The starting design is a nanobody (VHH) that finds no reliable modelled position on its target, a carrier domain-containing protein from Actinomycetes.

Target sequence, possibly one domain of the protein: MSETDNRMASETLLAWVVDECKQLGLRVTGGDDDFFEAGGTSLTAVKLIERAEREFGDDSLPADELFTDSRITDIVASIQRNTKPADAVTD

Starting nanobody: QLQLVESGGGLVQAGGSMRLSCAASGSIGTSLRGWHRQAPGKQRELVAAIVGRVATYDDSVKGRFTISRDNTKNTVYLQMNSLKVEDTAVYYCARGLRRGGEFEWYWGQGTQVTVSS

Here is the predicted structure of the unmutated complex.
Amino acid sequence: MSETDNRMASETLLAWVVDECKQLGLRVTGGDDDFFEAGGTSLTAVKLIERAEREFGDDSLPADELFTDSRITDIVASIQRNTKPADAVTD
Amino acid sequence: QLQLVESGGGLVQAGGSMRLSCAASGSIGTSLRGWHRQAPGKQRELVAAIVGRVATYDDSVKGRFTISRDNTKNTVYLQMNSLKVEDTAVYYCARGLRRGGEFEWYWGQGTQVTVSS
């Protein structure tokens, strides 16, 4: 049950990253594409980072992770790894 | 502290429409938001999710349900059209968060939607 919910959540985030990359002019179609091979540059990487931070919070897509592991699925994983829990639990 | 409060549920005739709202209170960042439902005797299922302007839907509701968000009000909506009896369920507003390397859904209290034929 939570595995199915995790899959749909990951699919939604993947679709978001793909959509943002397309808006930046990249030829991205899916998770196996590489950001830089699809036409990404340092400028478009900075823009993607800014958009991720606007949506998911500060430091949600660290530049060093993007430049090191730049497949779209790696970018999704980086965002998931770095999105802060924003008031999720109270004691 | 975070609270998710669903509203807008009730009784509706098959073929009708209903809009659910989910208000979040407390300090809340942007994150994955969604709607789950649980029909009597069935497992809870995610029917719609949204990040930014990108939405995904379970096949059972595609073309009939629309998820949207208003970040200025910390509110997520589910517009349900062409309702069927099988849409009868408790609908939960949900928020997806990453904690300690694991993804988790957090739910509100739920609102009952009953579709009569």
């Amino acid at each position: 049950m939570s595995e199915t919910d995790n899959r749909m959540a990951s699919e939604t985030l993947l679709a978001w990253v793909v959509d943002e990359c397309k808006q930046l002019g990249l030829r991205v179609t899916g998770g196996d594409d590489d950001f830089f091979e699809a036409g990404g540059t340092s400028l478009t990487a900075v823009k993607l980072i800014e958009r991720a931070e606007r949506e998911f919070g500060d430091d949600s897509l660290p530049a060093d992770e993007l430049f090191t592991d730049s497949r779209i699925t790696d970018i999704v994983a980086s965002i998931q790894r770095n999105t802060k829990p924003a008031d999720a639990v109270t004691d | 502290q975070l609270q998710l409060v669903e509203s807008g549920g009730g009784l509706v005739q098959a073929g009708g429409s209903m809009r659910l709202s989910c208000a979040a209170s407390g300090s809340i960042g942007t994150s994955l938001r969604g709607w789950h439902r649980q029909a009597p005797g069935k497992q809870r299922e995610l029917v719609a999710a949204i990040v930014g302007r990108v939405a995904t839907y379970d096949d059972s509701v595609k073309g009939r349900f629309t998820i949207s968000r208003d970040n200025t009000k910390n509110t997520v909506y589910l517009q349900m059209n062409s309702l069927k009896v099988e849409d009868t369920a408790v609908y939960y507003c949900a928020r997806g968060l990453r904690r300690g390397g694991e993804f988790e859904w957090y739910w509100g209290q739920g609102t009952q939607v009953t579709v009569s034929s």

All structures and changes in binding here are computed predictions, not measurements. Residues are numbered sequentially along each chain, not by an antibody scheme. Each trial mutates the reference, the best nanobody so far, and its mutations are dropped unless they improve on it.

Trial 1 makes Val51Leu in CDR2, where the valine has no assignable contacts. The variant is a better predicted binder and becomes the reference. Leu51 rests against target Leu13, Trp16 and Phe56, a hydrophobic patch that plausibly suits an aliphatic side chain.

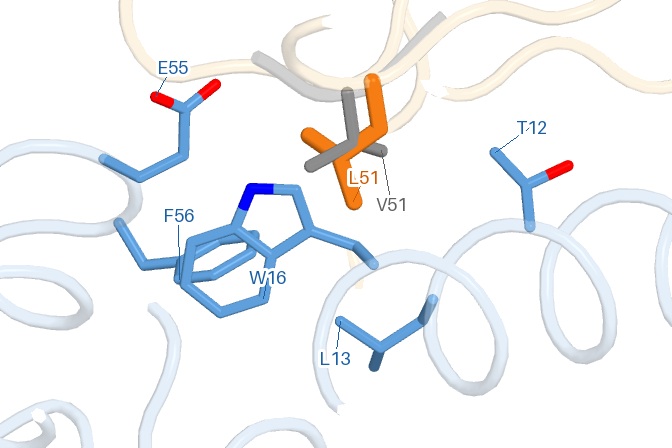
Val51Leu, with the old side chain gray, the new one orange, and target residues including Leu13, Trp16 and Phe56 blue. Here and below, any dashes link polar atoms that lie close in one sampled model; only those that persist from model to model count as bonds in the text.

Trial 2 is Gly96Tyr/Phe103Trp in CDR3. Gly96 has no steady partner, and Phe103 only grazes target Met1, Asn6, Ala9 and Gln80. A far better predicted binder results, and both mutations are kept. Tyr96 lies against target Ala9, while Trp103 meets Gln80 and Thr83 and hydrogen-bonds to the Gln80 backbone. Added aromatic surface and the indole NH probably help, though neither mutation is tested alone.

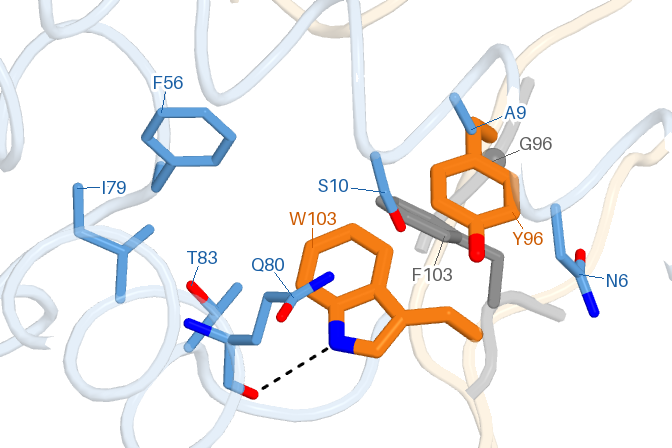
Gly96Tyr/Phe103Trp with target Ala9, Gln80 and Thr83.

In trial 3, Ser31His/Ile50His/Leu97Ile, the serine brushes target Glu55, the isoleucine brushes Thr12, and the leucine rests on Ala86. This is a poorer predicted binder. Both histidines make only glancing contact and Ile97 stays on target Ala86, so the contacts do not explain the decline.

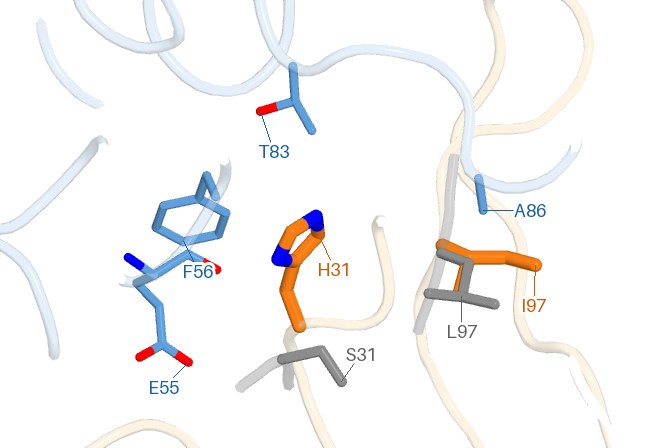
Ser31His/Leu97Ile with target Glu55, Phe56 and Ala86.

Trial 4 tests Thr30Val/Tyr57Phe/Arg99Leu. Thr30 sits against target Glu55, Tyr57 skims Met8, and Arg99 skims Pro85 through Asp87. The combination makes a poorer predicted binder. All three new residues touch only lightly, although binder Trp107 reaches target Met1. Looser contact at position 30 may contribute.

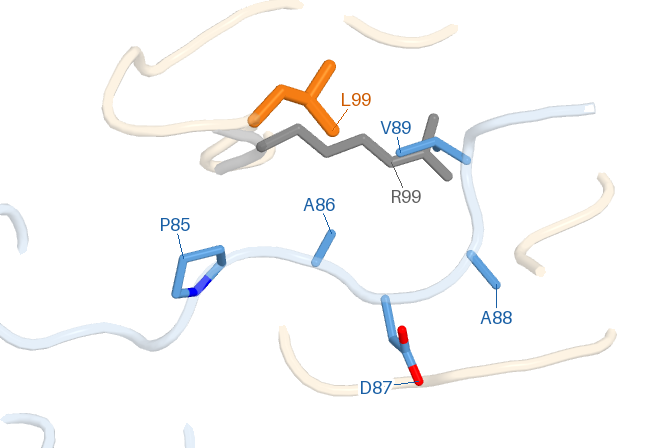
Arg99Leu with target Pro85 through Val89.

Trial 5 is Ile28Val/Thr30Ser/Leu97Val. Ile28 has no steady contact, Thr30 meets target Glu55, and Leu97 meets target Ala86. The design is a better predicted binder, and all three mutations carry forward. Ser30 lies on target Phe56, while Val97 holds target Ala86 and Val28 grazes it. The binder's unchanged Ser31 gains hydrogen bonds to the backbone and side chain of target Glu55, suggesting that smaller residues let CDR1 settle closer.

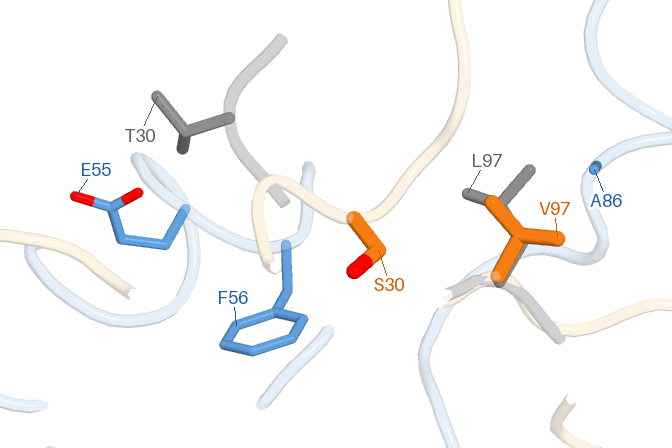
Thr30Ser/Leu97Val with target Glu55, Phe56 and Ala86, the old binder overlaid on the new pose.

Trial 6, Ser31Asn/Leu51Val, changes the serine bonded to target Glu55 and the leucine touching Leu13, Trp16, Glu55 and Phe56. Predicted binding is about the same. Asn31 bonds to the target backbone at Arg54 and Glu55, Val51 trades target Leu13 for Thr12, and binder Gly29 gains a backbone bond to target Gly57. The new bonds may offset a shorter side chain at 51.

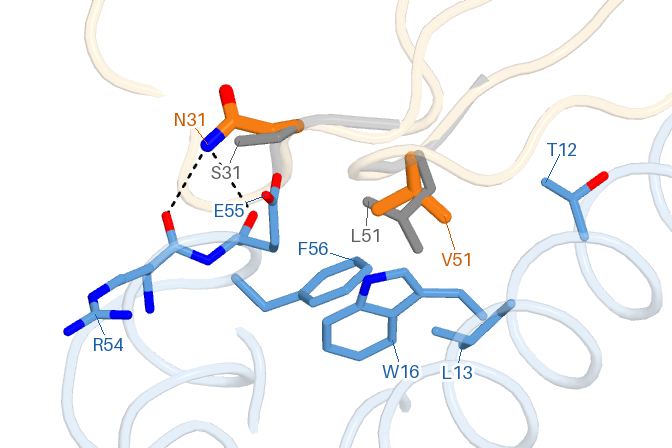
Ser31Asn/Leu51Val with target Trp16, Arg54, Glu55 and Phe56.

Trial 7 makes Val97Ile, at a residue resting on target Ala86. The variant is a comparable predicted binder. Isoleucine keeps that contact, and its extra carbon apparently adds little.

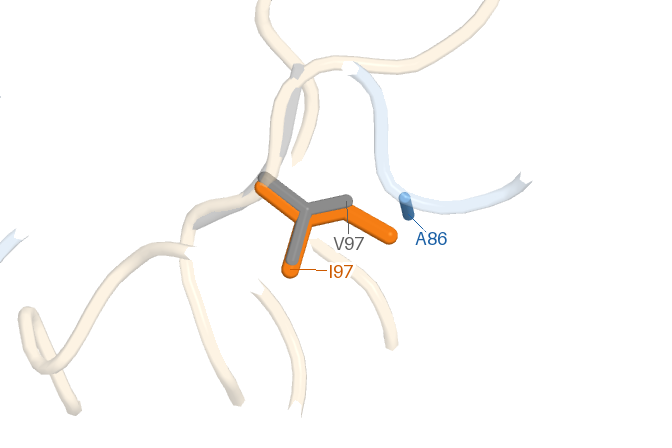
Val97Ile beside target Ala86.

Trial 8 is Arg98Leu. The arginine hydrogen-bonds to the target backbone at Arg81 and Thr83, lies on Pro85, and pairs backbone to backbone with Ala86. The result is a far poorer predicted binder. Leu98 merely skims target Thr83 and Pro85, and several binder contacts with target Glu55 and Phe56 vanish. Leucine's side chain cannot donate hydrogen bonds, which may loosen this variant's hold.

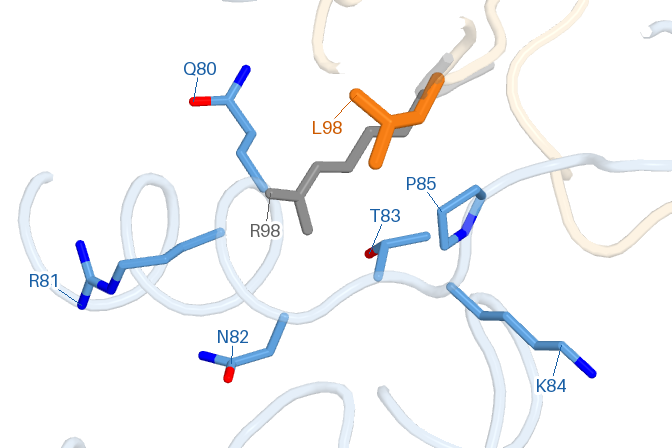
Arg98Leu with target Arg81, Thr83 and Pro85.

Trial 9 combines Arg53Gly/Thr56Ile/Tyr96Glu. Arg53 forms a salt bridge with target Asp19 and touches Gln23, Thr56 hydrogen-bonds to target Thr12, and Tyr96 covers target Ala9. This design is a far poorer predicted binder. It has no dependable pose, perhaps because three footholds change at once.

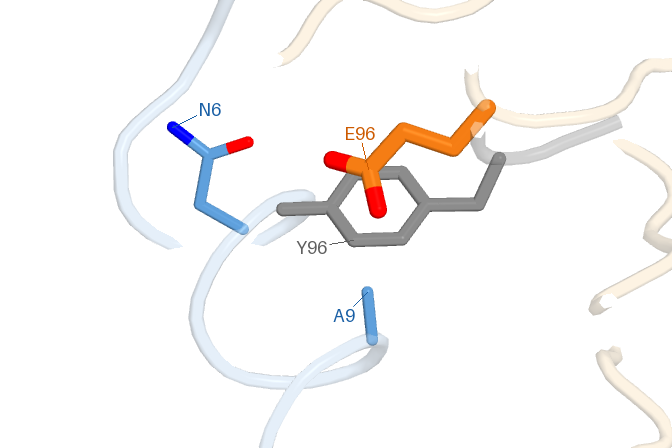
Tyr96Glu with target Asn6 and Ala9, the variant overlaid on the earlier design's pose.

Trial 10, Arg53Thr/Tyr96Leu, replaces the arginine on target Asp19 and Gln23 and the tyrosine on Ala9. A far poorer predicted binder emerges. Thr53 scarcely reaches target Asp19, Leu96 moves to target Met1, and binder Trp105 also leaves Ala9. Losing the charge pair, the aromatic packing or both could account for it.

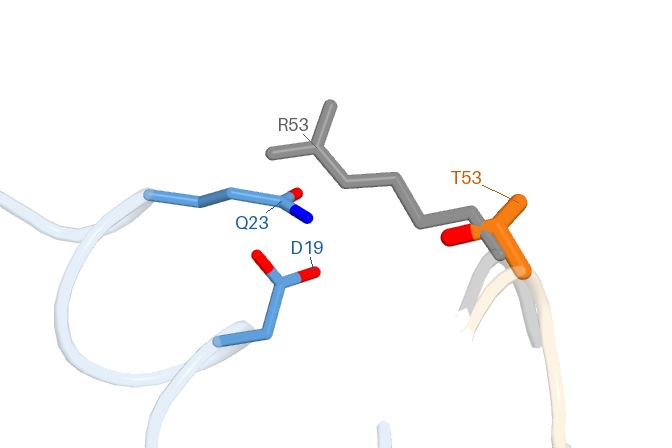
Arg53Thr with target Asp19 and Gln23.

Trial 11 is Thr56Asn/Arg98Leu/Glu104Ser. Thr56 bonds to target Thr12, Arg98 holds the target backbone at Arg81, Thr83 and Ala86, and Glu104 has no steady partner. Predicted binding hardly changes. Asn56 meets target Met8, Leu98 retains target Pro85 and the Ala86 bond, and Ser104 grazes target Asn6. Since Arg98Leu alone is costly, its companions seem to compensate, though how is unclear.

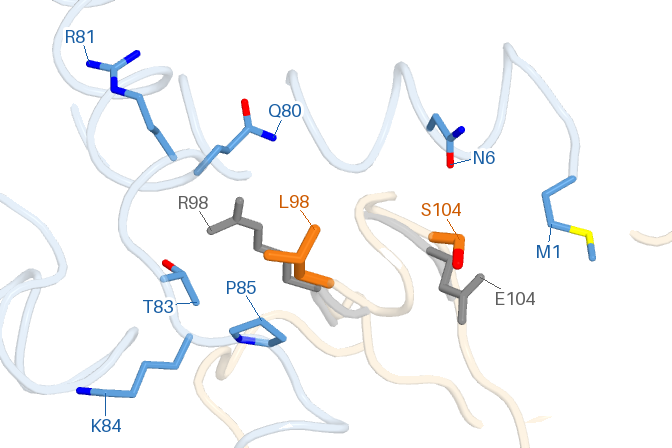
Arg98Leu/Glu104Ser with target Asn6, Thr83 and Pro85.

Trial 12 makes Thr56Leu, where the threonine touches and hydrogen-bonds to target Thr12. The variant is a far poorer predicted binder. Leu56 lies against target Glu11 and Thr12 without the bond, and contacts with target Glu55 and Phe56 thin out. A bulkier nonpolar group probably fits this polar spot badly.

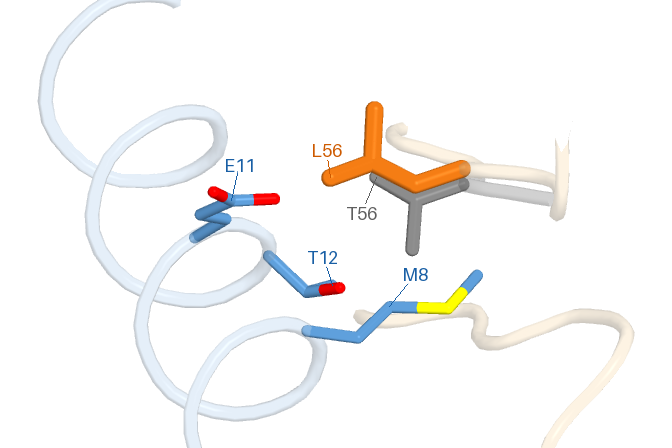
Thr56Leu with target Met8, Glu11 and Thr12.

In trial 13, Val54Arg/Arg98Phe/Trp105Arg, the valine sits on target Ala15, Trp16 and Asp19, the arginine holds the backbone around Thr83, and the tryptophan covers Asp5 and Ala9. These mutations give a far poorer predicted binder. Binder Arg54 and Arg105 form salt bridges with target Asp19 and Asp5 respectively, while Phe98 rests on target Gln80. The new charge pairs apparently cannot replace the lost hydrogen bonds and aromatic contact.

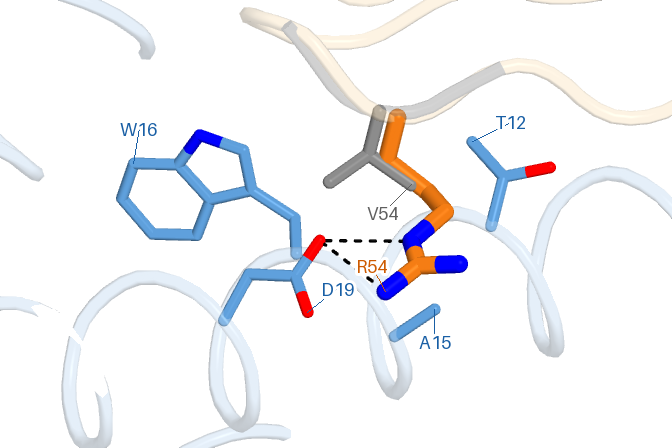
Val54Arg with target Ala15, Trp16 and Asp19.

Trial 14, Arg53Gly/Thr56Ile, changes the partners of target Asp19 and Thr12. It yields a far poorer predicted binder. Gly53 makes no steady contact, and Ile56 touches target Glu11 and Thr12 without a hydrogen bond. Losing these polar interactions seems costly even with binder Tyr96 intact.

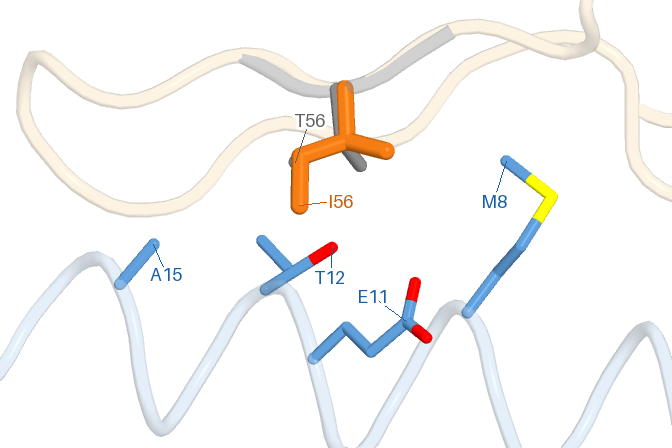
Thr56Ile with target Glu11 and Thr12.

Trial 15 tests Arg98Asp/Gly100Tyr/Trp103Gln. Arg98 bonds to the target backbone around Thr83, Gly100 grazes target Asp87, and Trp103 engages target Phe56, Gln80 and Thr83. The design is a far poorer predicted binder. Asp98 meets target Gln80 without hydrogen bonds, Tyr100 makes only light contact, and Gln103 bonds to target Asn6. CDR3 probably loses much of its grip on the target backbone.

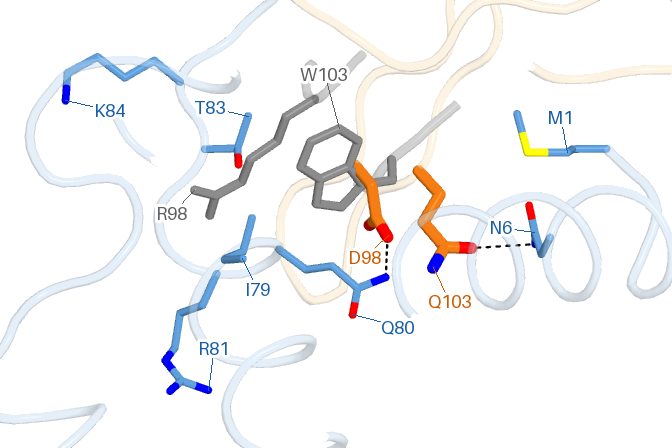
Arg98Asp/Trp103Gln with target Asn6, Gln80 and Thr83.

Trial 16 is Ile50Tyr/Gly100Arg/Trp105Tyr. The first two residues skim target Thr12 and Asp87 respectively, and Trp105 covers target Asp5 and Ala9. The outcome is a far poorer predicted binder. The pose shifts and CDR1 loses contacts, with Tyr105 moving to target Met1, Tyr50 still skimming target Thr12, and Arg100 finding no steady partner. The smaller ring at 105 or the added bulk elsewhere may be responsible.

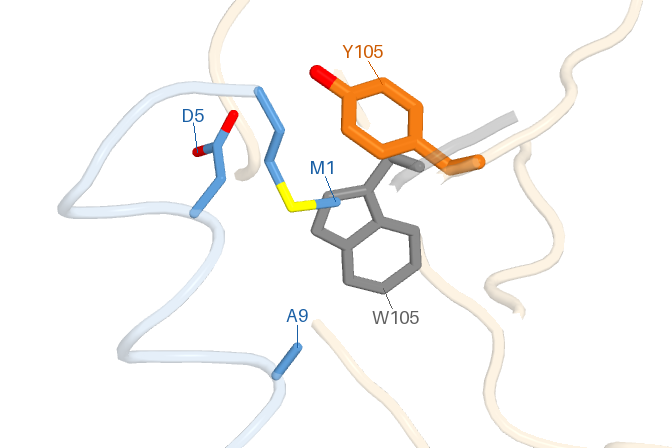
Trp105Tyr with target Met1, Asp5 and Ala9.

Trial 17 makes Arg98Ser, at the residue spanning target Arg81, Thr83, Pro85 and Ala86. This is a far poorer predicted binder. Serine keeps bonds to target Thr83 and Ala86 but loses Arg81 and Pro85, probably because it is too short.

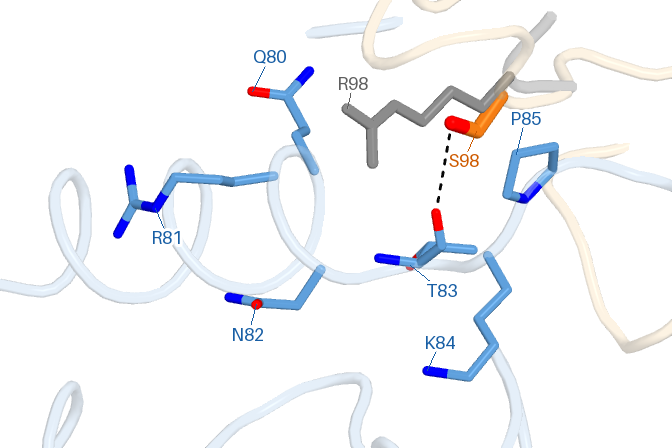
Arg98Ser with target Arg81, Thr83 and Pro85.

In trial 18, Tyr96His/Gly100Ala, the tyrosine lies on target Ala9 and the glycine brushes Asp87. A poorer predicted binder results. His96 stays on target Ala9, but binder Trp105 leaves it, and Ala100 has no steady contact. A smaller ring or a stiffer loop may disturb CDR3.

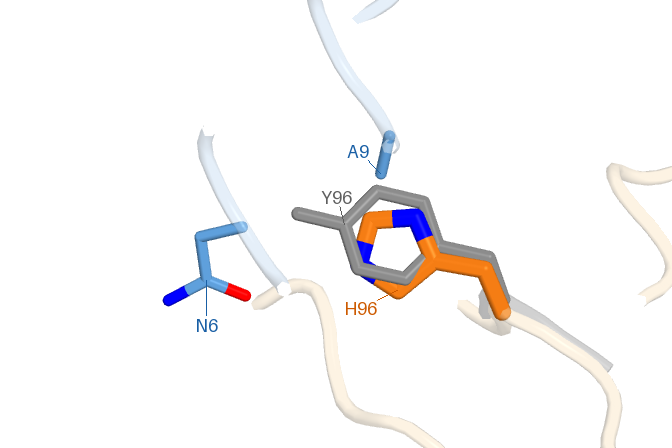
Tyr96His with target Asn6 and Ala9.

Trial 19 is Leu32Ile/Val54Phe. Leu32 grazes target Ala9, Thr12 and Leu13, while Val54 sits on target Ala15, Trp16 and Asp19. The pair makes a far poorer predicted binder. Ile32 settles on target Ala9 and Thr12, but Phe54 keeps only target Ala15, and binder Ser31 loses its bonds to target Glu55. The phenyl ring may be too large for the site.

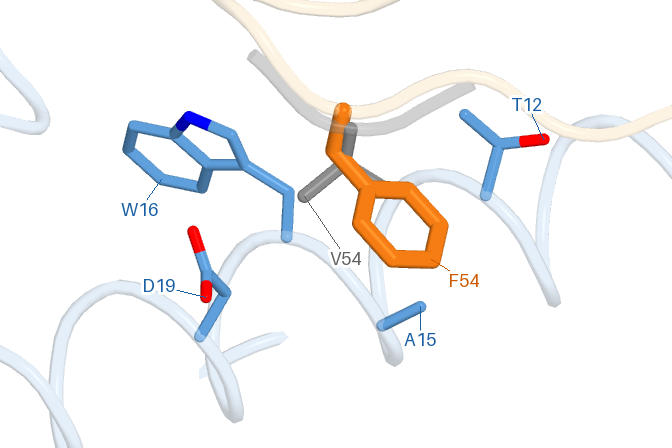
Val54Phe with target Ala15, Trp16 and Asp19.

The best design is that of trial 5, carrying Ile28Val/Thr30Ser/Val51Leu/Gly96Tyr/Leu97Val/Phe103Trp. It is a far better predicted binder than the start, with a confidently modelled interface.

Final nanobody: QLQLVESGGGLVQAGGSMRLSCAASGSVGSSLRGWHRQAPGKQRELVAAILGRVATYDDSVKGRFTISRDNTKNTVYLQMNSLKVEDTAVYYCARYVRRGGEWEWYWGQGTQVTVSS

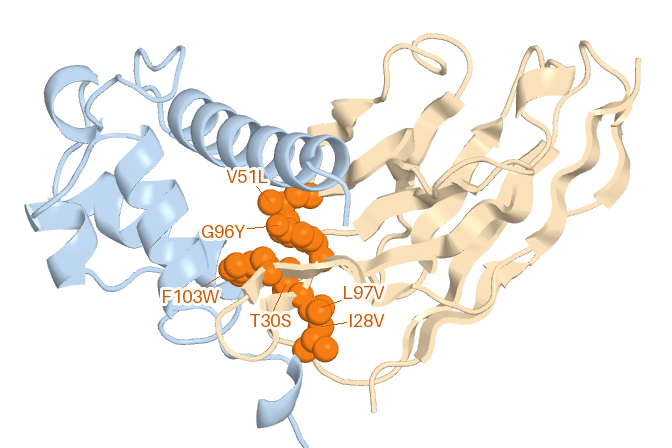
The final complex, target pale blue and binder pale orange, with side chains that differ from the start as orange spheres.

Against this target, the predictions favor a CDR3 with large aromatics: Tyr96 and Trp105 over target Ala9, and Trp103 against target Phe56, Gln80 and Thr83. They also favor a long hydrogen-bond donor, Arg98, along the target backbone, with valine or isoleucine at 97. In CDR2 they favor aliphatic Leu51 on the hydrophobic patch around target Trp16, compact Val54, positive Arg53 opposite target Asp19, and small, polar Thr56 at target Thr12. In CDR1, small Ser30 and a hydrogen-bonding residue at 31 suit target Phe56 and Glu55.

The predictions disfavor bulky nonpolar residues at binder position 56 and most replacements of Arg98. On the evidence of combined mutations only, they also disfavor removing the charge at 53, enlarging 54, and shrinking the CDR3 aromatics, even when new salt bridges form.